# Designing a minibinder against benzoylsuccinyl-CoA thiolase

The target was a bacterial benzoylsuccinyl-CoA thiolase, possibly a single domain of the enzyme. Its binding site spans several β-strands and their neighbouring loops.

Target sequence: MGGSTVANEQKTRVAAQEGWFVVDEKPRLIGLHDASSGSYFFPKDVSIVRAPGHAEAELKEVELSQTGKLWSYTTNHYQPPEPYVSPDPFVPYTVAAVELTKERMVVLGQLAAGVDPATLEVGQEMELVLGTLYEDDEHEYVVWNWRPTGAEAA

Starting 72-residue binder: GIIFYAAVYYLKDKEFAKAELDEAEEILEEYKKKYNSAEIEVALKLVKKMKKKVDEDDDGDYNVPVSLYPLH

Structure prediction before any mutation:
Amino acid sequence: MGGSTVANEQKTRVAAQEGWFVVDEKPRLIGLHDASSGSYFFPKDVSIVRAPGHAEAELKEVELSQTGKLWSYTTNHYQPPEPYVSPDPFVPYTVAAVELTKERMVVLGQLAAGVDPATLEVGQEMELVLGTLYEDDEHEYVVWNWRPTGAEAA
Amino acid sequence: GIIFYAAVYYLKDKEFAKAELDEAEEILEEYKKKYNSAEIEVALKLVKKMKKKVDEDDDGDYNVPVSLYPLH
């Protein structure tokens, strides 16, 4: 489950997947935009556009919207097998699918720690935040999460 | 860790969109046999919803998140 309390002895926060999002006070997903078709793609490492007649799309990196509308969610109540990374002991986590209105795309991410999934309503506004996926002795590895807009951090 | 993502398709061609969504569903059902995770469940919900929208709309213009990318 994402989200963590910042320790007194601060570790360097690093992206669990470099290049897919910005580790910042205001995190931002990095996607691709094809000006000729108007389509957006995420993550930026998506190298295949298979639409007929569009094999040579010119793609540019762009930062995606930081808010969207909750499309769906589901909770893992049991630890999934490797290569999934889970806390020990396991804590159930929720995955939210959030529709970015401008981009007309849906992006999955874990529900931020401290948000009770029973309070979620499909269609509510969600905002992008960072959450801790795991840590080692030197680094805190973060990944994007979704939380309802205006929710307090856990 | 595993981070699951969707590849976005440009859906101006209905038959192309249907073919891509069918393929995505096959891949996700195969992944489900091994992992059966919330990420895959949500992705399957999305694919099935988009297949229904494509069948009901002749002029759909929807981006579809269909790819999963595990992190090792």
């Amino acid at each position: 489950m994402g989200g963590s309390t910042v320790a007194n002895e601060q570790k360097t926060r690093v992206a669990a997947q470099e290049g897919w999002f910005v580790v910042d006070e205001k995190p931002r997903l990095i996607g691709l935009h094809d000006a000729s078709s108007g389509s957006y793609f995420f993550p930026k490492d998506v190298s295949i556009v298979r639409a007929p007649g569009h094999a040579e799309a010119e793609l540019k990196e762009v930062e995606l919207s930081q808010t969207g509308k909750l499309w769906s969610y589901t909770t893992n109540h049991y630890q999934p097998p490797e290569p999934y990374v889970s806390p020990d002991p396991f804590v159930p986590y929720t995955v939210a699918a959030v529709e970015l209105t401008k981009e007309r795309m849906v992006v999955l991410g874990q529900l931020a720690a401290g948000v009770d999934p029973a309070t979620l309503e499909v269609g509510q506004e969600m905002e992008l935040v960072l959450g801790t996926l795991y840590e080692d002795d030197e680094h805190e590895y973060v990944v994007w999460n979704w939380r309802p807009t205006g929710a307090e951090a856990a | 860790g595993i981070i699951f993502y969707a590849a976005v398709y440009y859906l101006k061609d209905k038959e192309f969109a249907k073919a891509e969504l069918d393929e995505a569903e096959e891949i996700l059902e195969e992944y489900k046999k091994k992992y059966n995770s919330a990420e895959i469940e949500v992705a399957l919900k999305l694919v099935k919803k988009m297949k229904k929208k494509v069948d009901e709309d002749d002029d759909g213009d929807y981006n579809v998140p269909v790819s999963l990318y595990p992190l090792h």

The binder's first strand lay near target F41 and F42, its first helix by target R50 to P52, and its second helix across target W71, T74 and V95. All structures and binding outcomes here are computational predictions, and none was measured. Each mutant was made from, and compared with, the best design so far, called the working design.

## L71→K

L71→K was predicted to destabilize the complex. This binder loop leucine had rested against target Q17, whereas lysine found no steady partner, and binder N63 lost its hydrogen bond to the target R104 backbone. A flexible, charged side chain may have been a poor substitute for a compact nonpolar one.

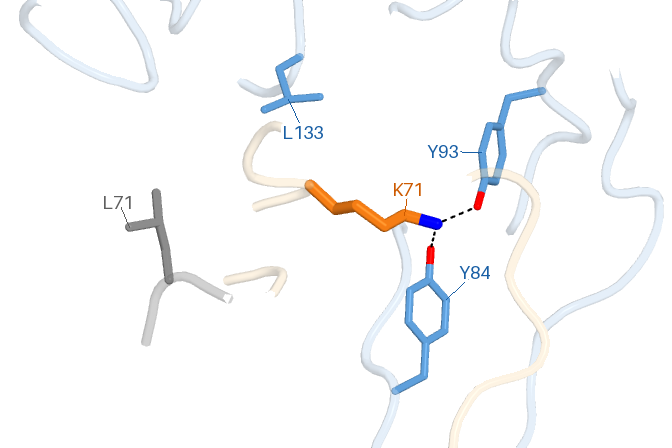
L71→K with target Y84, Y93 and L133; in close-ups the old side chain is gray, the new one orange and target residues blue. Throughout, dashed lines are the polar contacts of just the one model drawn; a bond that most other predictions lack is treated as absent in the text.

## I3→F + E39→D

This mutant ranked worse. In the binder's opening loop, phenylalanine traded isoleucine's contacts with target V143 and W144 for W20. On the second helix, E39 had packed against target Y93 and V95 and hydrogen-bonded to Y93, but the shorter aspartate only grazed the surface. The binder also shifted, and either substitution could have been responsible.

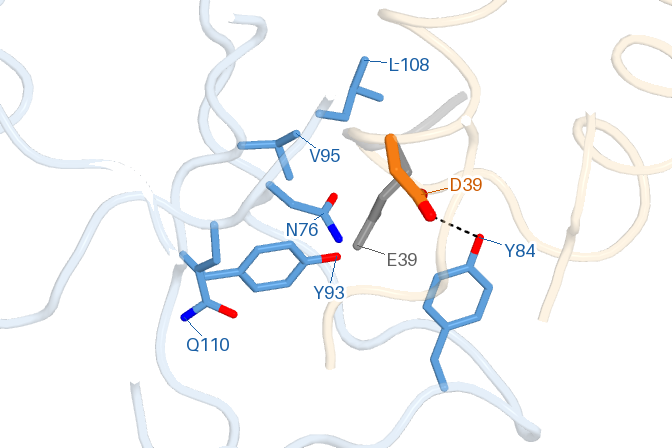
E39→D with target N76, Y84, Y93, V95 and L108.

## E20→A + E39→Q

Predicted binding was far weaker with E20→A + E39→Q. Binder E20, on the first helix, had only brushed target R50, while E39 engaged target Y93 and V95. Glutamine keeps glutamate's length without its charge, but the mutant could not be placed confidently, leaving no contacts to explain the loss.

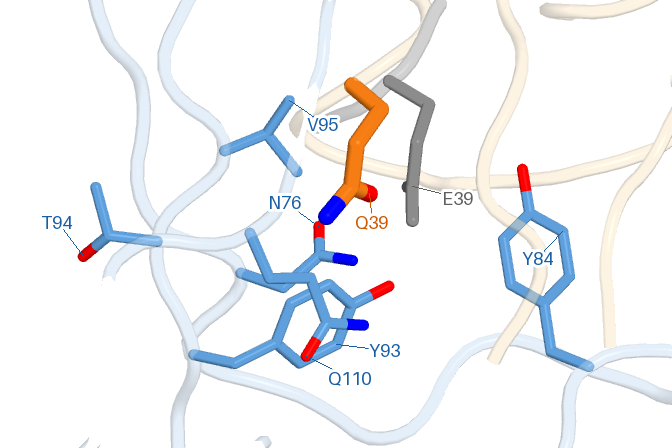
E39→Q with target N76, Y84, Y93 and V95.

## A7→S + E23→R

A7→S + E23→R was predicted to be neutral. On the binder's first strand, serine replaced alanine's contact with target V46 by a hydrogen bond to the target F42 backbone. On the first helix, reversing the charge removed a salt bridge to target R50. The effects may have cancelled, or both may have been small. Neither substitution was kept.

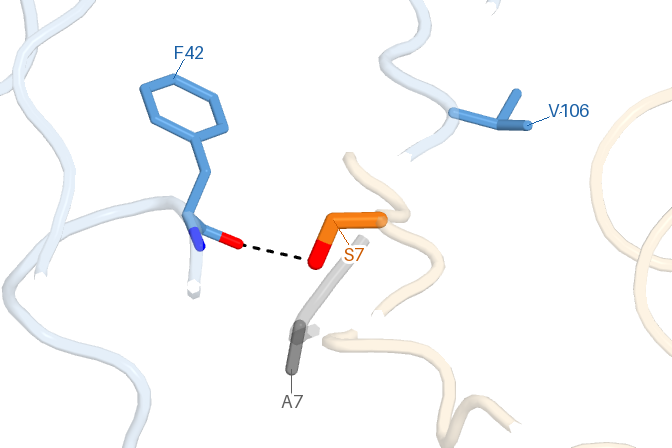
A7→S with target F42 and V106.

## F16→Y

Predicted affinity increased greatly with F16→Y, and this mutant became the working design. On the binder's first helix, phenylalanine had packed against target A51 and P52. Tyrosine preserved that packing, extended it to R50 and hydrogen-bonded to the backbone of R50 and A51. Its hydroxyl probably suited a loop with exposed polar backbone groups.

Elsewhere, binder Y10 gained backbone pairing with target Y40 and binder I3 reached target L133, although binder D61 lost its salt bridge to target R104.

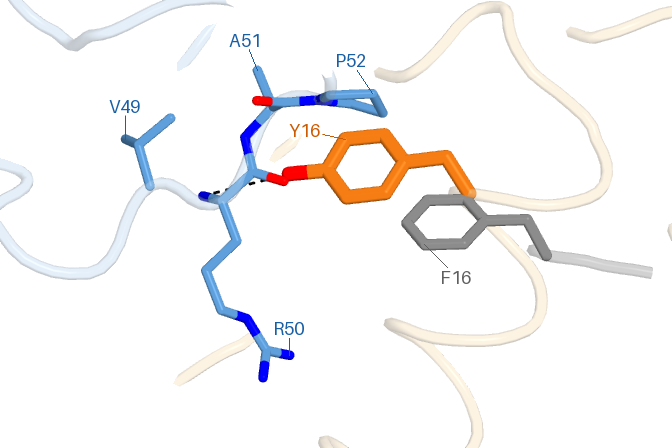
F16→Y with target V49, R50, A51 and P52.

## I2→M + S37→T

This pair ranked far worse. Near the binder's N-terminus, methionine contacted target P83 where isoleucine had contacted Y84. In the loop before the second helix, threonine retained serine's packing and hydrogen bond with target Y84. The clearer damage was distant: binder V8 and Y10 lost their backbone hydrogen bonds to target F42 and Y40, which join the binder's strand to the target's.

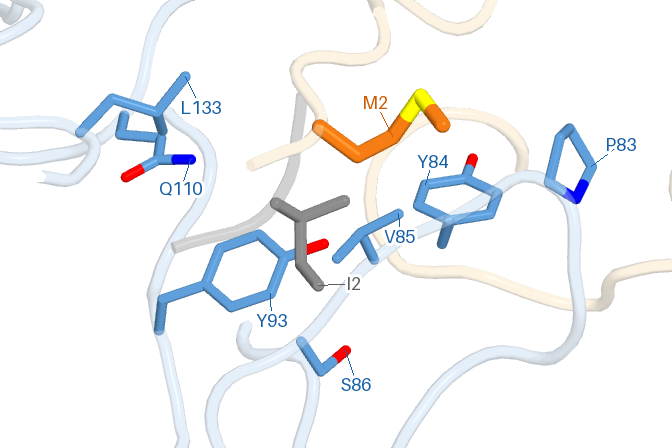
I2→M with target P83, Y84, V85 and S86.

## V8→N + Y69→F

V8→N + Y69→F was predicted to be deleterious. On the binder's first strand, valine had paired with the backbone of target F42. Asparagine paired with Y40 instead and bonded to the target E103 backbone, while binder A6 took over F42, suggesting that the strand had slipped by two residues. On the second strand, phenylalanine lost tyrosine's contact with target W20. New hydrogen bonds evidently did not guarantee a better fit.

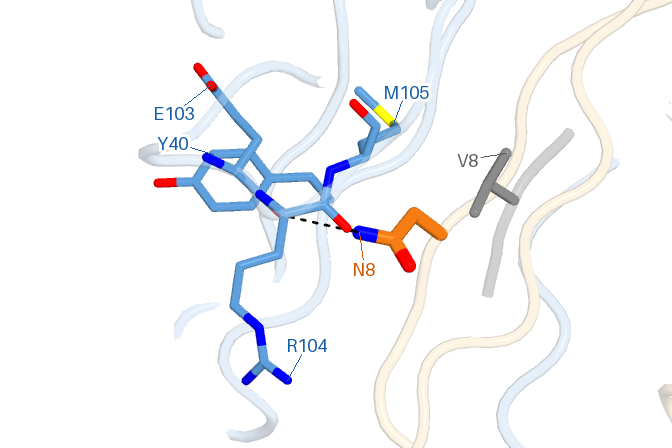
V8→N with target Y40, E103, R104 and M105.

## I2→M

On its own, I2→M was predicted to destabilize the complex severely. Methionine gave up isoleucine's packing against target Y84 and scarcely reached P83. The binder shifted, and its V8 again lost pairing with target F42. This substitution could therefore account for the earlier loss without S37→T, perhaps because branched isoleucine held the terminus more firmly.

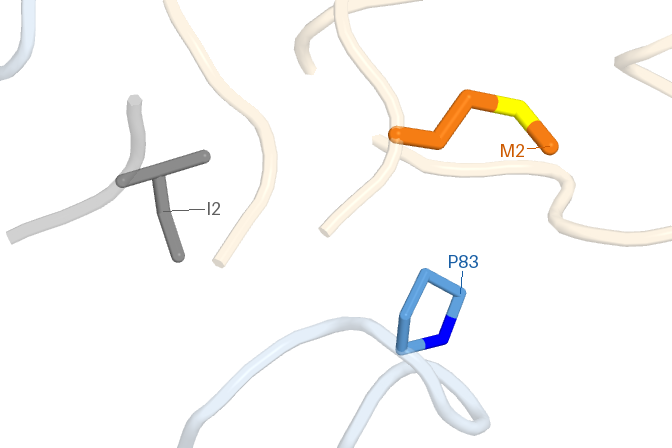
I2→M with target P83.

## L11→M + Y35→F

Predicted affinity decreased sharply for L11→M + Y35→F. Binder L11, on the first strand, had packed against target F41, but methionine merely skimmed target P52. At binder loop position 35, phenylalanine retained tyrosine's contacts with target P83 and Y84. The binder moved and lost backbone pairing with target Y40 and F42. The contacts pointed toward position 11, though neither substitution was tested alone.

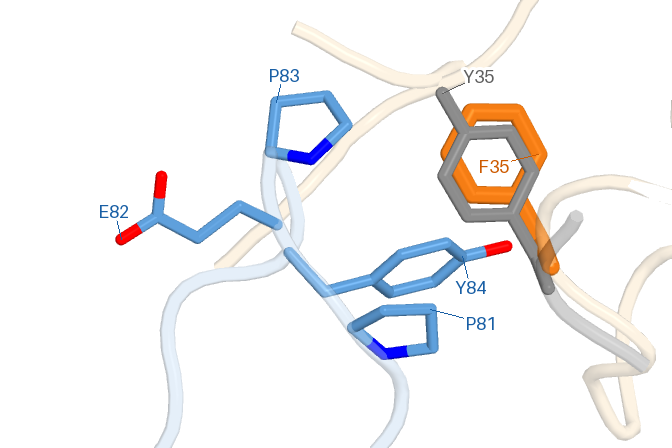
Y35→F with target P81, E82, P83 and Y84.

## A7→V + A38→L

This mutant ranked far worse, and its placement on the target was unreliable. Binder A7 had lightly touched target F42 and P43, while A38, at the start of the second helix, nestled against target T74, N76 and V95. Both substitutions added bulk, so crowding is plausible, particularly at the closely packed position 38.

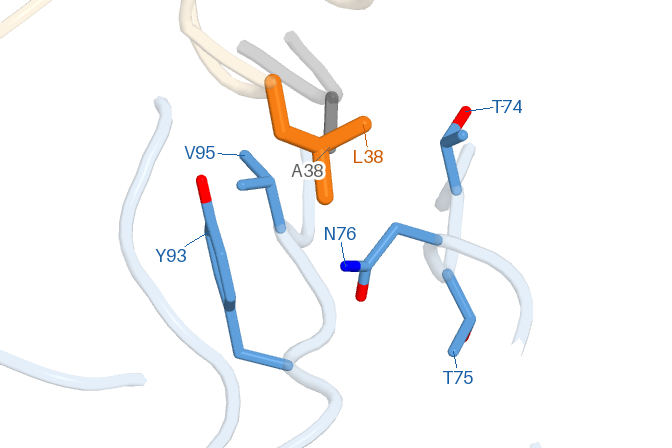
A38→L with target T74, N76, Y93 and V95.

## V42→L

Predicted binding was weaker with V42→L. On the binder's second helix, valine had packed against target Y73, T74 and L108. Leucine kept Y73 and T74 and reached S72 and V95, but lost L108. Binder Y10 and L11 also lost their hold on target Y40 and F41. The longer side chain may have made it harder to seat helix and strand together.

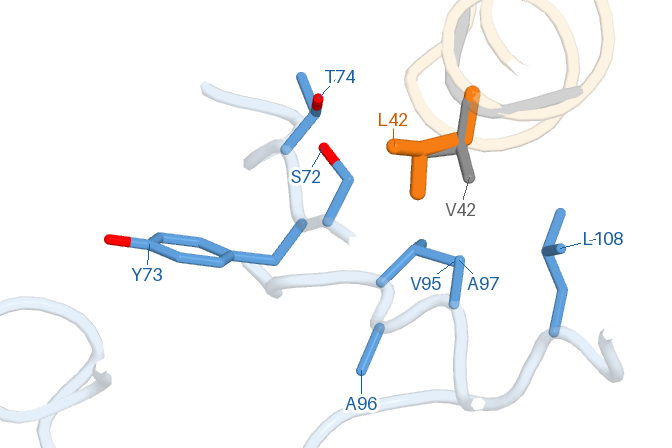
V42→L with target S72, Y73, T74, V95 and L108.

## L46→V + K49→I

These substitutions were predicted to be strongly deleterious. Both lay on the binder's second helix and kept their partners: target W71 and V106 for position 46, and W71 for position 49. Local contacts thus explained little, although binder V8 lost its pairing with target F42. Valine and isoleucine branch near the backbone and favor helices less, which may have altered the helix's fit.

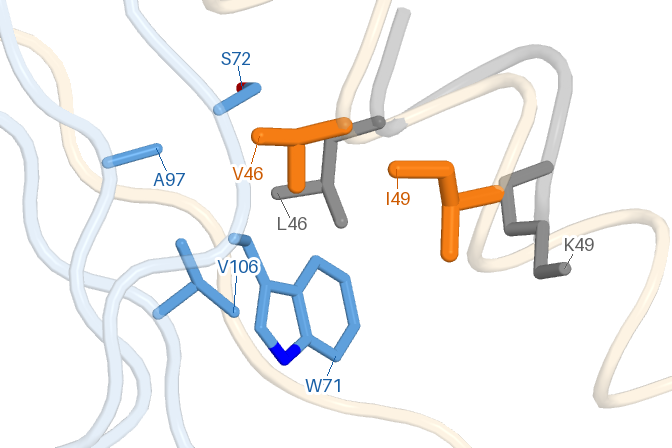
L46→V + K49→I with target W71, S72, A97 and V106.

## Y10→N + V66→R

Y10→N + V66→R was predicted to stabilize the complex, and both were carried into the working design. On the binder's first strand, asparagine gave up tyrosine's packing against target Y40 and R104 but kept the Y40 backbone pairing and M105 contact. It added hydrogen bonds to target S39 and the R104 backbone, suggesting that a small polar residue suited this spot. Position 66, on the second strand, had no steady target contact before or after, though an indirect contribution remains possible.

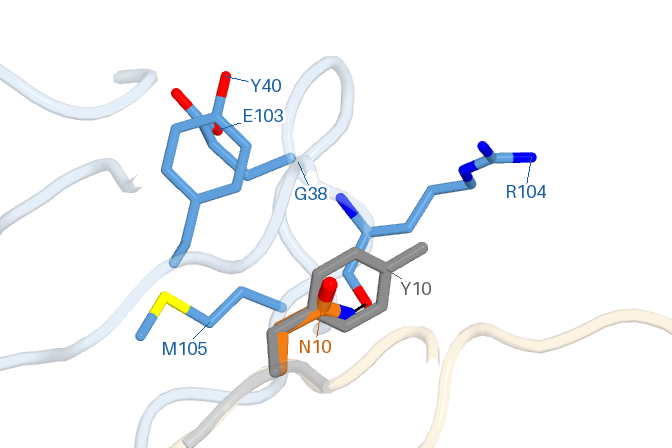
Y10→N with target G38, Y40, E103, R104 and M105.

## I3→M + A38→Y

Predicted affinity fell steeply with I3→M + A38→Y, and the binder adopted a different orientation. Methionine lost isoleucine's packing against target L133 and V143. Tyrosine left alanine's niche by target T74, N76 and V95 for the loop region around target P80, P87 and F90. As with leucine, the niche may have been too small, but both mutants carried another substitution.

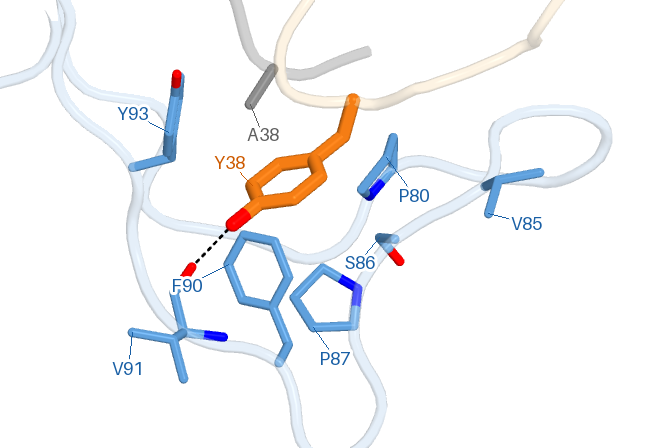
A38→Y with target P80, V85, P87, F90 and Y93.

## Y35→F + E39→R

This combination ranked far worse and gave no dependable arrangement of the complex. Binder Y35 had lain against target P81, P83 and Y84, and binder E39 against target Y93 and V95. A long, positively charged arginine might fit poorly beside that largely nonpolar patch, but losing the tyrosine hydroxyl could also have mattered.

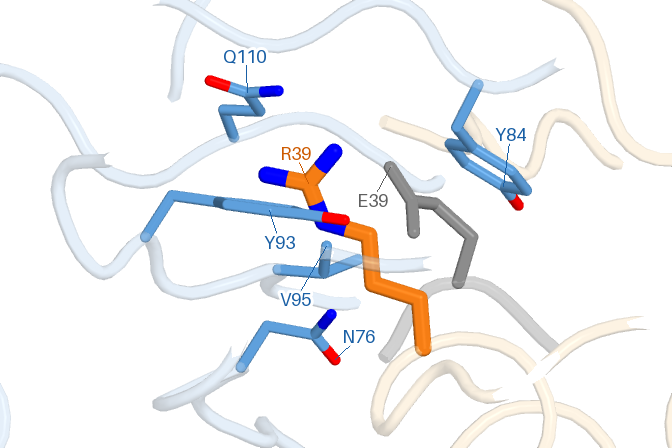
E39→R with target N76, Y84, Y93 and V95.

## Y5→L + I40→A

Predicted binding was much weaker for Y5→L + I40→A. On the binder's first strand, Y5 had packed against target W20 and W144, whereas leucine contacted target L108 in a shifted complex. A broad aromatic ring probably suited the tryptophans better. Position 40, on the second helix, had no steady target contact in either form, but shortening it could have disturbed the binder's own packing.

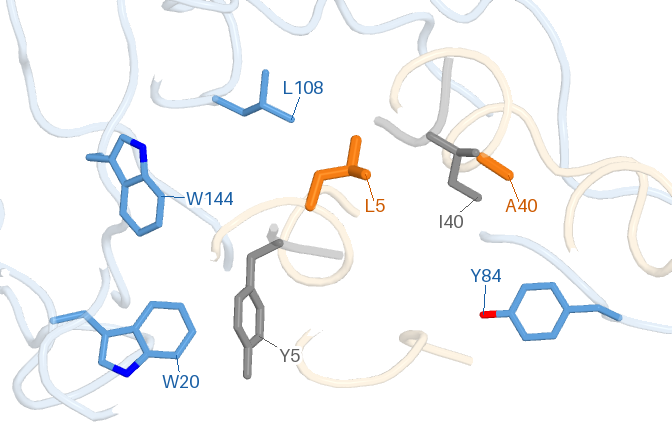
Y5→L + I40→A with target W20, Y84, L108 and W144.

## E39→L + D61→V

E39→L + D61→V was predicted to be beneficial, and the mutant became the working design. Leucine surrendered glutamate's hydrogen bond to target Y93 and packed against target V95 and L108. A nonpolar side chain may suit this patch better than the aspartate, glutamine and arginine tried earlier, though none of these substitutions was tested alone. At binder loop position 61, valine contacted target R104 as aspartate had.

Binder K12 also gained a hydrogen bond to the target G38 backbone, while binder F4 and Y35 lost contact with target Y84.

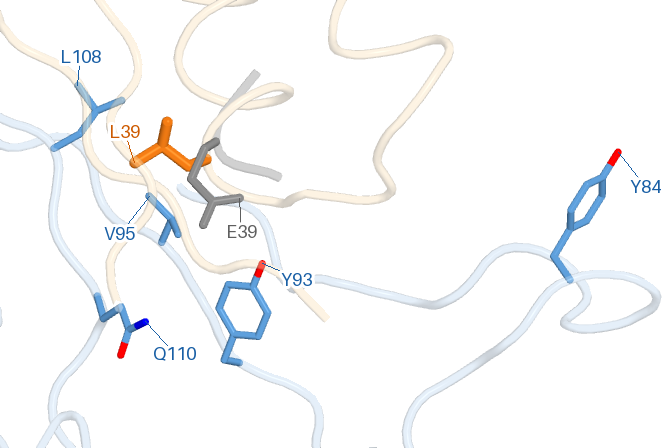
E39→L with target Y84, Y93, V95 and L108.

## The resulting design

The best design combined Y10→N + F16→Y + E39→L + D61→V + V66→R. It ranked far better than the starting binder, and its interface was predicted with confidence.

Final sequence: GIIFYAAVYNLKDKEYAKAELDEAEEILEEYKKKYNSALIEVALKLVKKMKKKVDEDDDGVYNVPRSLYPLH

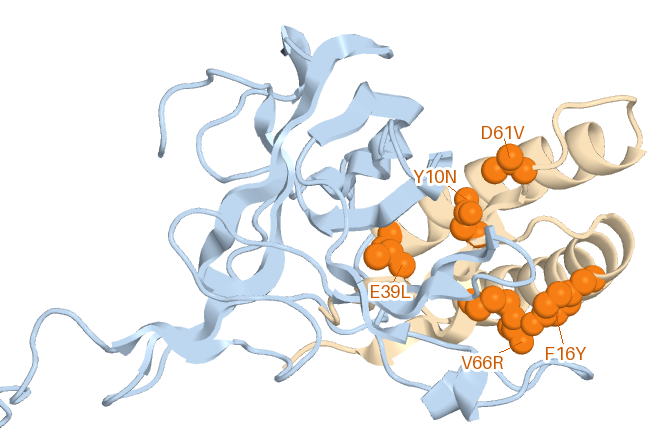
The final complex, with the target pale blue, the binder pale orange and side chains that differ from the start as orange spheres.

## What this target wants from a binder

The predictions favor a binder strand paired with the target's backbone, with V8 opposite target F42 and N10 opposite target Y40. Many poorer mutants lost some of this pairing, even through distant substitutions. Around it, the favored binder residues are aromatic Y5 against target W20 and W144, nonpolar L11 against target F41, and tyrosine at 16 by target A51, the clearest single gain.

On the binder's second helix, the predictions favor small A38, nonpolar L39 and compact V42 over target T74, V95 and L108. Binder L46 and the long lysines K45 and K49 cover target W71. Nearby, binder D59 forms a salt bridge with target R104, and binder N63 bonds to the backbone of target R104 and V106.

The predictions argue most directly against methionine at binder position 2, leucine at 42 and lysine at 71. Paired substitutions suggest, less firmly, avoiding bulk at 38, aspartate, glutamine or arginine at 39, branching near the backbone at 46 and 49, and replacement of I3.